# Designing a minibinder against holo-[acyl-carrier-protein] synthase

The target is holo-[acyl-carrier-protein] synthase from Candidatus Firestonebacteria.

Target sequence: MTMNLGIDIVDINRIKAIISKRKNFVSKIFTESEKIYCAGKKNPYPHYASRFAAKEAFLKAVPGWQGKLKWLELEVKNDTFGKPVITLAKESKFKLKKKKIELTISHDRNYAIALVAVEGR

Starting binder: MSEEEKELEEFLKEIEEFIKKTAKISPLKAKVGKELLLAFKEAKNPEAKRAVGKFFRKVAKELFQ

Backbone model:
Amino acid sequence: MTMNLGIDIVDINRIKAIISKRKNFVSKIFTESEKIYCAGKKNPYPHYASRFAAKEAFLKAVPGWQGKLKWLELEVKNDTFGKPVITLAKESKFKLKKKKIELTISHDRNYAIALVAVEGR
Amino acid sequence: MSEEEKELEEFLKEIEEFIKKTAKISPLKAKVGKELLLAFKEAKNPEAKRAVGKFFRKVAKELFQ
């Protein structure tokens, strides 16, 4: 297999409910930059949900790291063209080196979806 | 068939045609299509299926273009 894929679908209303119910959920999952980005949106919950979906999709694409990679070691940013990209903290013990990572996210009404492809070779 | 059912059937056909078109040309694109087909079929309800279908169109445009 030359590419590792992960897909995740998230119910935005479930994310909204979890955020309101568990006061530390946001701090455990999202970096400070991600929180600032999402909170600046008119409706932040699709953006929280899509970033959660992106991180879940990434973990599915690297199953050997599941349970070992911390949520806060992953960050979804926007590049200079506004395209979302997912990055791994430089201090992480997990290394991607020169592997390409592709991220696509979107949301439609009550669902957010992410696809991550990580080059295997 | 309702308008919703027609829209979902159209998404299904588009994903299947994408897989067929890419099967011998781009193994990556074909694999992505197969994963999206599975996600589409496993989605809980029509709204989730539509979200996957619209997502497929975005992915196909970005990977194909």
């Amino acid at each position: 297999m030359t590419m590792n894929l992960g897909i995740d679908i998230v119910d935005i209303n479930r994310i909204k409910a979890i955020i309101s119910k568990r006061k530390n959920f946001v701090s455990k999952i999202f970096t400070e930059s991600e929180k600032i980005y999402c909170a600046g949106k008119k409706n932040p919950y699709p953006h929280y949900a899509s970033r959660f979906a992106a991180k879940e999709a990434f973990l599915k694409a690297v199953p050997g790291w599941q349970g070992k990679l911390k949520w806060l070691e992953l960050e979804v940013k926007n590049d200079t063209f506004g395209k979302p990209v997912i990055t791994l903290a430089k201090e992480s013990k997990f290394k991607l080196k020169k592997k390409k990572i592709e991220l696509t996210i979107s949301h439609d009404r009550n669902y957010a979806i992410a696809l991550v492809a990580v080059e295997g070779r | 068939m309702s308008e919703e059912e027609k829209e979902l059937e159209e998404f299904l056909k588009e994903i299947e045609e994408f897989i067929k078109k890419t099967a011998k040309i781009s193994p990556l694109k074909a694999k992505v299509g197969k994963e999206l087909l599975l996600a589409f079929k496993e989605a809980k309800n029509p709204e989730a299926k539509r979200a996957v279908g619209k997502f497929f169109r975005k992915v196909a445009k970005e990977l194909f273009q």

All structures and binding effects here are computed, not measured.

## Mutant 1

Problem: Are Phe11 to Tyr and Ala51 to Leu predicted to improve on the starting binder, our first parent?

Solution: No, they are a large step backward. Binder position 11 has no lasting target contact either way. On helix 3, Leu51 reaches target His107, Asp108, Tyr111, Ala112 and Ile113, far beyond alanine's light touch. Binder Val52 leaves target Ile113, and binder Glu47 loses a hydrogen bond and nears the like-charged target Asp108. These shifts do not clearly explain so large a drop.

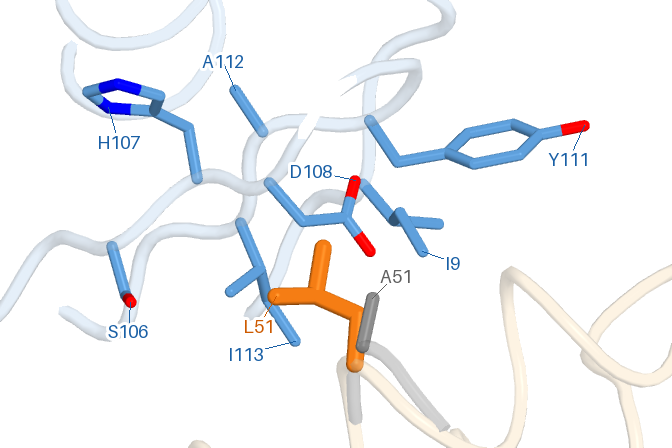
Ala51 to Leu near target His107, Tyr111 and Ile113, with the old side chain gray, the new one orange and target residues blue. Here and below, any dashes link polar atoms that lie close in one sampled model; the discussion ignores those that don't recur across predictions.

## Mutant 2

Problem: Are Lys31 to Trp, Ala48 to Phe and Phe55 to Leu likely to strengthen binding?

Solution: No, they probably weaken it greatly, and the model cannot place the binder reliably. In the parent, Lys31 hydrogen-bonds to the backbone of target Met3, Ala48 rests against target Tyr111, and Phe55 spans two target strands. Crowding at 31 or 48, or a gap at 55, could each be responsible.

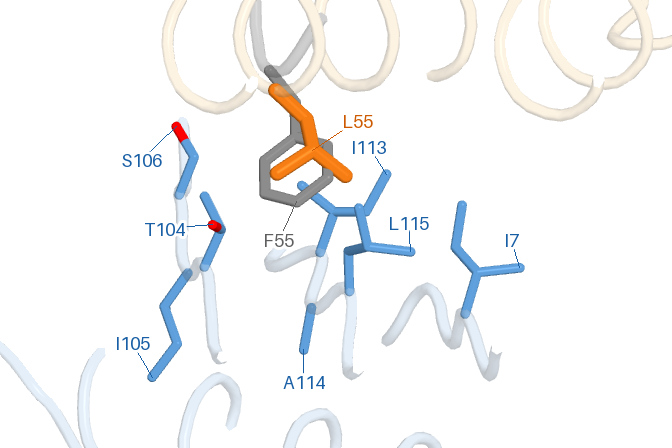
Phe55 to Leu beside target Thr104, Ile113 and Leu115.

## Mutant 3

Problem: With Leu28 to Val, Lys31 to Glu and Glu47 to Lys, is the mutant predicted to be a poorer binder than the parent?

Solution: No, an equivalent one. Binder Val28 still meets target Met3, but Glu31 gives up the hydrogen bond to that residue and Lys47 loses those to target Asn110. Binder Lys54 also loses its salt bridge to target Asp108. These polar links appear dispensable, perhaps because water can replace them.

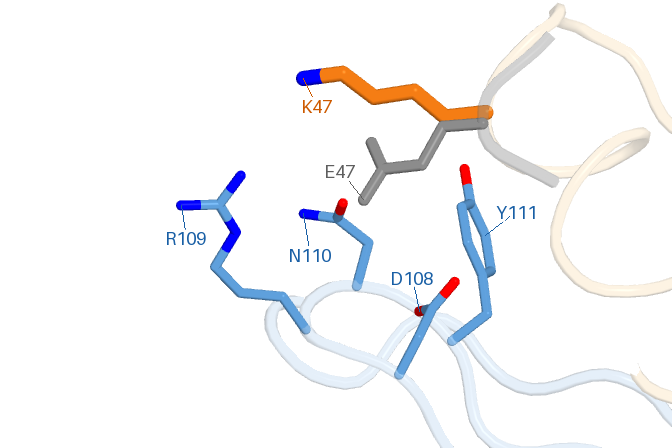
Glu47 to Lys near target Asn110 and Tyr111.

## Mutant 4

Problem: What is the predicted verdict on Leu28 to Phe, Asn45 to Asp and Ala51 to Leu?

Solution: Beneficial, so this mutant becomes the parent. The binder's larger Phe28 extends from target Met3 to Ala117. Loop residue Asp45 keeps the hydrogen bond to target Tyr111 and also lies against it, while Leu51 covers target His107, Tyr111, Ala112 and Ile113. Burying more nonpolar surface plausibly helps, but Leu51 also appears in mutant 1, so it is no guarantee of a gain.

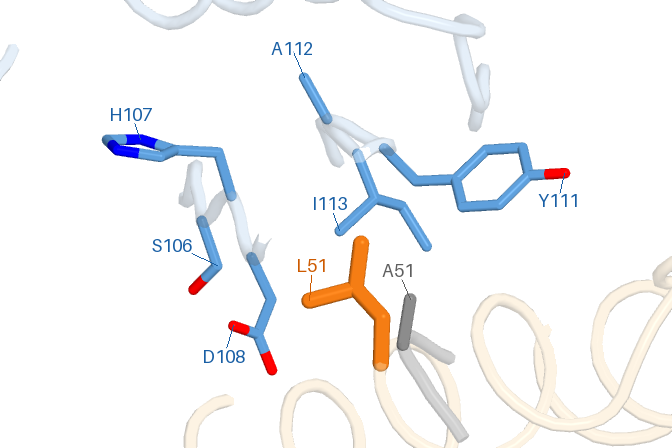
Ala51 to Leu among target His107, Tyr111, Ala112 and Ile113.

## Mutant 5

Problem: Are Glu47 to Met, Ala48 to Ile, Val52 to Tyr and Val59 to Glu predicted to improve on the parent?

Solution: No, they are a major setback, with no dependable binding arrangement. Methionine cannot reproduce Glu47's hydrogen bonds to target Asn110. Binder positions 48 and 52 gain bulk facing target Tyr111 and Ile113, and a charge replaces the valine against target Thr104. Crowding or charge burial may be the cause.

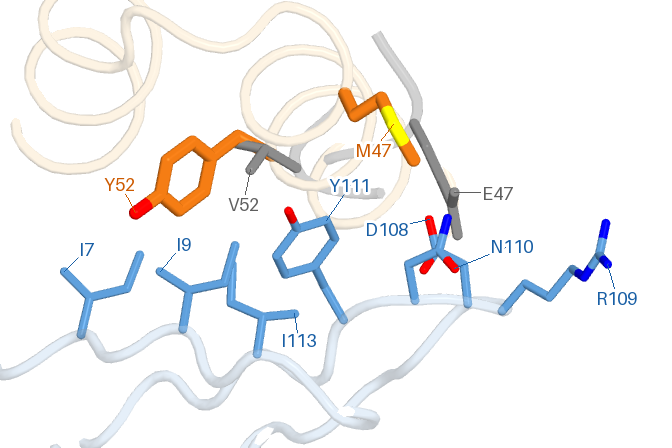
Glu47 to Met and Val52 to Tyr near target Ile9, Asn110, Tyr111 and Ile113.

## Mutant 6

Problem: Are Lys31 to Leu, Asp45 to Glu and Leu51 to Asn likely to strengthen binding?

Solution: No, they probably weaken it severely, leaving the binder's placement uncertain. Polar Asn51 seems ill suited to the patch around target Ala112 and Ile113 that leucine covers. However, the longer Glu45 could also disturb the hydrogen bond to target Tyr111, and Leu31 alters the contact with target Leu5.

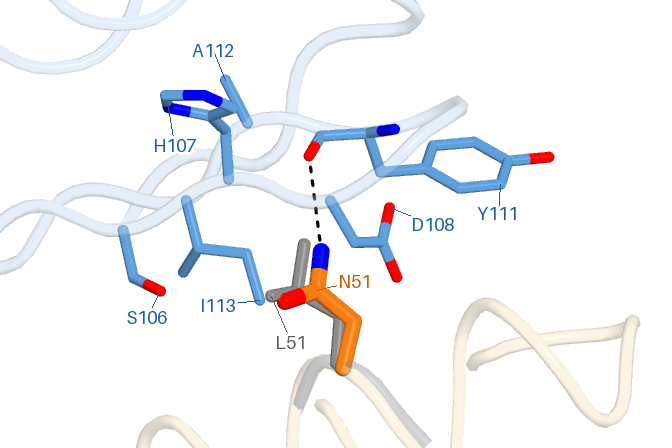
Leu51 to Asn beside target His107, Tyr111, Ala112 and Ile113.

## Mutant 7

Problem: With Glu35 to Val, Glu47 to Lys and Phe55 to Leu, is the mutant predicted to be a poorer binder?

Solution: Yes, much poorer. Binder Val35 adds target Ile7 to its contact with Leu5, and Lys47 drops the hydrogen bonds to target Asn110. Binder salt bridges to target Asp108 also disappear. Leu55 retains target Thr104 and Ile113 but loses Ile105, Ser106, Ala114 and Leu115, suggesting that leucine is too small to replace the broad ring.

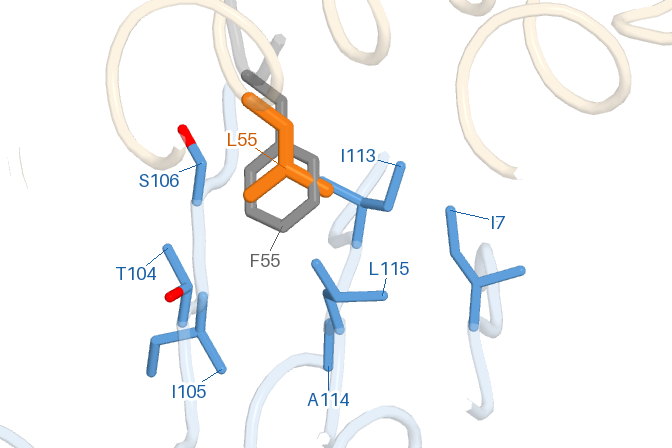
Phe55 to Leu facing target Thr104, Ile105, Ile113 and Leu115.

## Mutant 8

Problem: What is the predicted verdict on Glu16 to Lys, Thr22 to Ala, Glu35 to Val and Glu47 to Lys?

Solution: Beneficial, and this is the new parent. Binder positions 16 and 22, on helix 1, stay off the target. Val35 offers target Leu5 and Ile7 a nonpolar partner in place of a charge, and Lys47 lies along target Tyr111, giving up the bonds to Asn110. Mutant 7 shares both mutations, which points to Leu55 as its liability, although the helix 1 changes could also matter.

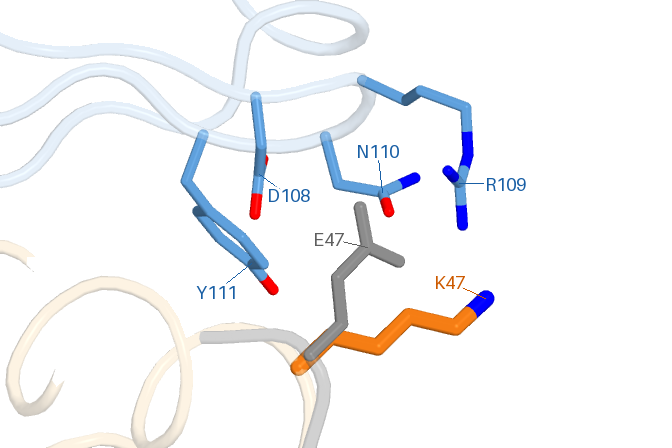
Glu47 to Lys beside target Asn110 and Tyr111.

## Mutant 9

Problem: Are Val52 to Leu and Phe55 to Tyr predicted to improve on the parent?

Solution: No, they fall far behind it. Binder Leu52 presses closer to target Ile9 and Ile113, and Tyr55 hydrogen-bonds to the backbone of target Thr104 and Leu115. Yet position 55 loses target Ile105 and Ala114, and binder Leu51 loses target His107 and Ala112. The added bulk may unseat helix 3, outweighing the new bonds.

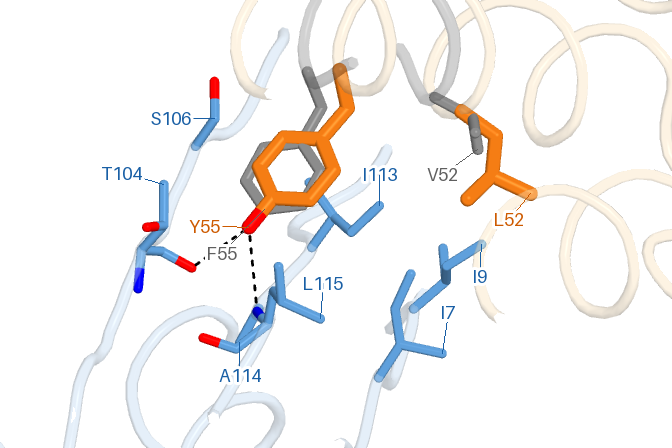
Phe55 to Tyr and Val52 to Leu near target Ile9, Thr104, Ile113 and Leu115.

## Mutant 10

Problem: Are Phe28 to Tyr, Val32 to Thr, Ala48 to Gly and Val52 to Ile likely to strengthen binding?

Solution: No, they probably weaken it sharply. Binder Tyr28 and Thr32 both loosen their hold on target Leu5. Gly48 only grazes target Tyr111, and Ile52 settles against target Ile9 instead of Ile113. Glycine also tends to destabilize helices, but these four effects cannot be separated here.

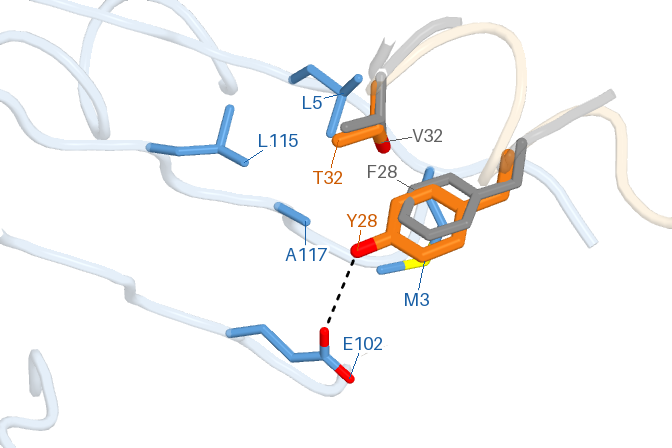
Phe28 to Tyr and Val32 to Thr near target Met3, Leu5, Leu115 and Ala117.

## Mutant 11

Problem: With Ala43 to Gln and Phe64 to Glu, is the mutant predicted to be a poorer binder?

Solution: No, a better one, and it becomes the parent. In the binder's loop, the longer Gln43 reaches target Ile9, which alanine does not. Position 64 stays clear of the target, though glutamate could act through overall charge or helix stability. Either mutation may contribute.

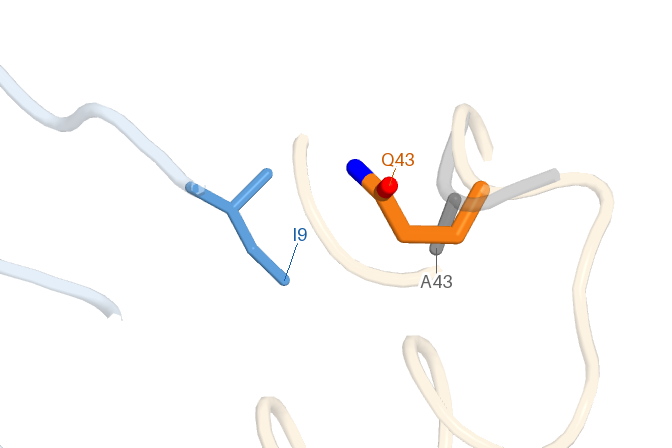
Ala43 to Gln beside target Ile9.

## Mutant 12

Problem: What is the predicted verdict on Phe28 to Tyr and Val32 to Thr?

Solution: Neutral, so the parent stays. Both again withdraw from target Leu5, while Tyr28 keeps target Met3 and Ala117, and binder Ala39 gains target Ile7. This part of helix 2 seems to tolerate hydroxyl groups. Mutant 10's loss therefore probably stems from Gly48, Ile52 or both, although its parent differs.

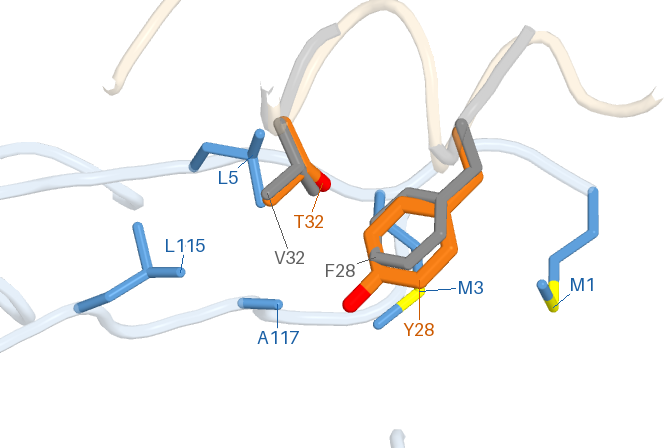
Phe28 to Tyr and Val32 to Thr facing target Met3, Leu5 and Ala117.

## Mutant 13

Problem: Are Asp45 to Phe, Lys47 to Gly and Leu51 to Asn predicted to improve on the parent?

Solution: No, they are a long step backward, and no convincing complex emerges. Phe45 cannot make aspartate's hydrogen bond to target Tyr111, Gly47 may loosen helix 3, and Asn51 again removes leucine's nonpolar cover. Asn51 is shared with mutant 6, but both also change position 45, so neither site can be singled out.

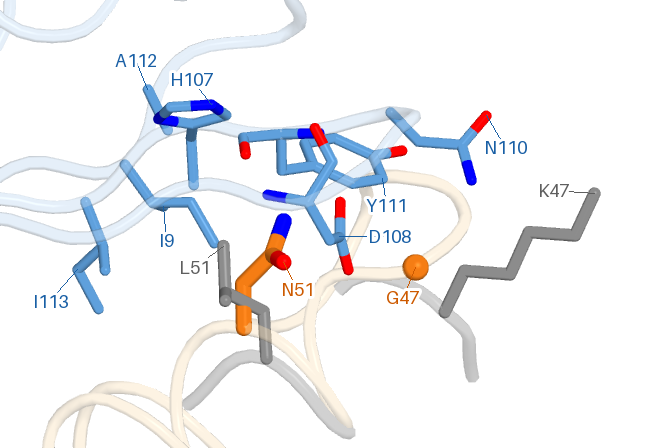
Leu51 to Asn and Lys47 to Gly near target Asn110, Tyr111 and Ile113, with the mutant laid onto the parent's pose.

## Mutant 14

Problem: Are Ala48 to Arg and Glu62 to Trp likely to strengthen binding?

Solution: No, they probably weaken it considerably. Binder Arg48 reaches target Ile9 as well as Tyr111, but binder Asp45 and Leu51 lose some neighboring contacts, as though pushed aside. Trp62 trades the hydrogen bond to target Thr104 for contact with target Glu102. Either large side chain could spoil the fit.

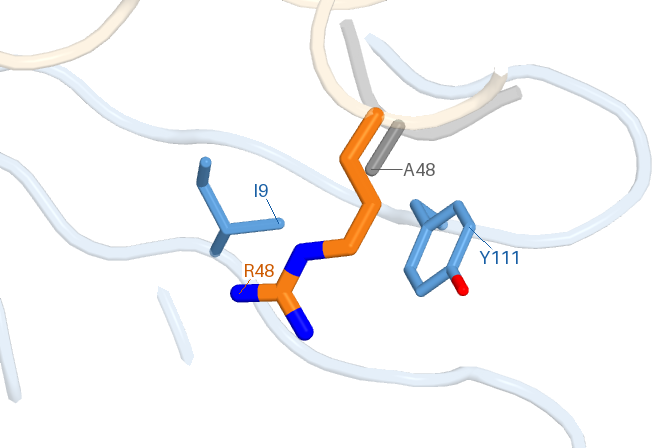
Ala48 to Arg beside target Ile9 and Tyr111.

## Mutant 15

Problem: With Phe28 to Leu, Lys31 to Arg and Glu62 to Gln, is the mutant predicted to be a poorer binder?

Solution: No, an equivalent one. Binder Leu28 keeps only target Met3, and Arg31 leaves target Leu5 but preserves the hydrogen bond to the Met3 backbone. Gln62 still bonds to target Thr104. Neither the ring at 28 nor the charge at 62 appears essential.

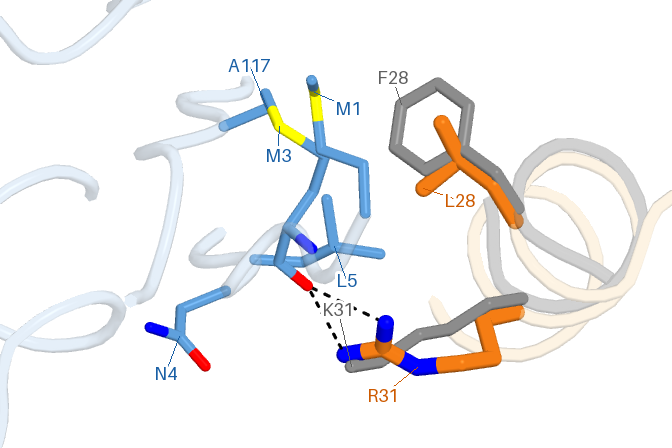
Phe28 to Leu and Lys31 to Arg near target Met3, Leu5 and Ala117.

## Mutant 16

Problem: What is the predicted verdict on Lys20 to Glu, Leu36 to Ile, Leu38 to Asp and Glu62 to Met?

Solution: Neutral. Binder positions 20 and 38 do not engage the target, and Ile36 brushes target Ile7 just as leucine does. Met62 leans on target Thr104 without a hydrogen bond, suggesting that this bond is optional.

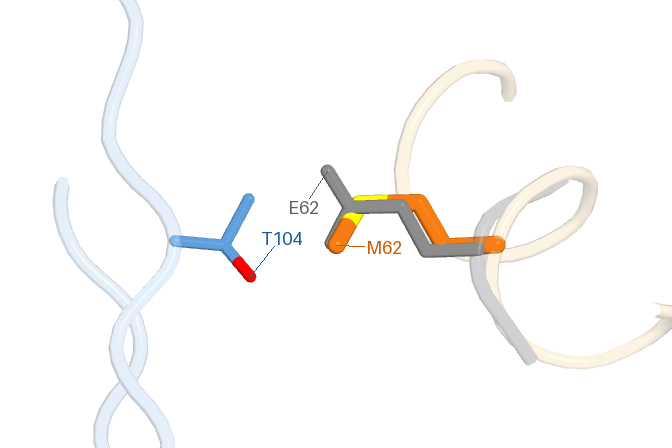
Glu62 to Met beside target Thr104.

## Mutant 17

Problem: Are Val35 to Ile, Leu36 to Tyr, Asp45 to Glu and Glu62 to Lys predicted to improve on the parent?

Solution: No, they are far worse, and the binder finds no trustworthy position. Ile35 and Tyr36 add bulk facing target Leu5 and Ile7, Glu45 lengthens the partner of target Tyr111, and Lys62 reverses the charge beside target Thr104. Glu45 recurs from mutant 6, but the cause remains unresolved.

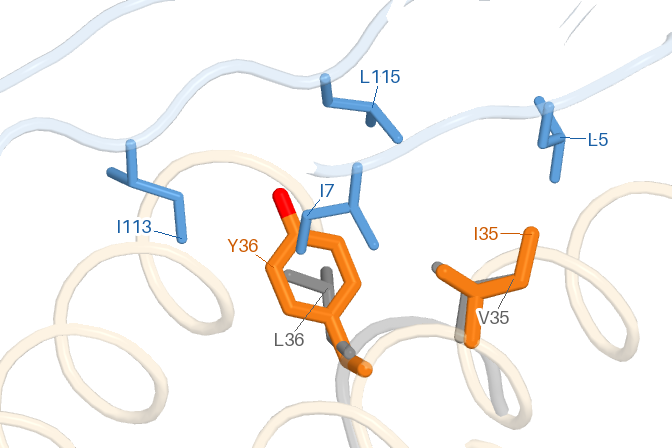
Val35 to Ile and Leu36 to Tyr near target Leu5 and Ile7.

## What this target wants from a binder

The best design is mutant 11, which includes the mutations of mutants 4 and 8. It has a confidently modelled interface and is predicted to bind far better than the start.

Final binder: MSEEEKELEEFLKEIKEFIKKAAKISPFKAKVGKVLLLAFKEQKDPKAKRLVGKFFRKVAKELEQ

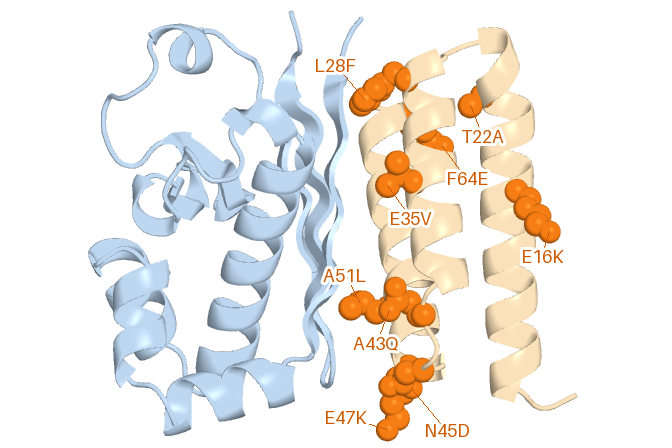
The final complex, with the target pale blue, the binder pale orange and side chains that differ from the start as orange spheres.

The predictions favor closely fitting nonpolar side chains across the target's strands. On binder helix 3, Phe55 covers target Thr104 to Ser106 and Ile113 to Leu115, while Leu51 covers the stretch around target Tyr111. Compact Ala48, Val52 and Val59 complete this face. On helix 2, Phe28, Val32 and Val35 meet the patch formed by target Met3, Leu5, Ile7 and Ala117. In the binder's loop, the predictions favor Gln43 against target Ile9 and a short hydrogen-bond acceptor, Asp45, at target Tyr111.

Binder positions 28, 31, 32, 47 and 62 accept some variation, and the salt bridges to target Asp108 appear expendable. The predictions argue against leucine or tyrosine at 55, asparagine at 51, glutamate or phenylalanine at 45, enlarging Val52, and either enlarging or shrinking Ala48. Each of these appears only alongside other mutations, so the warnings are inferences from recurring patterns.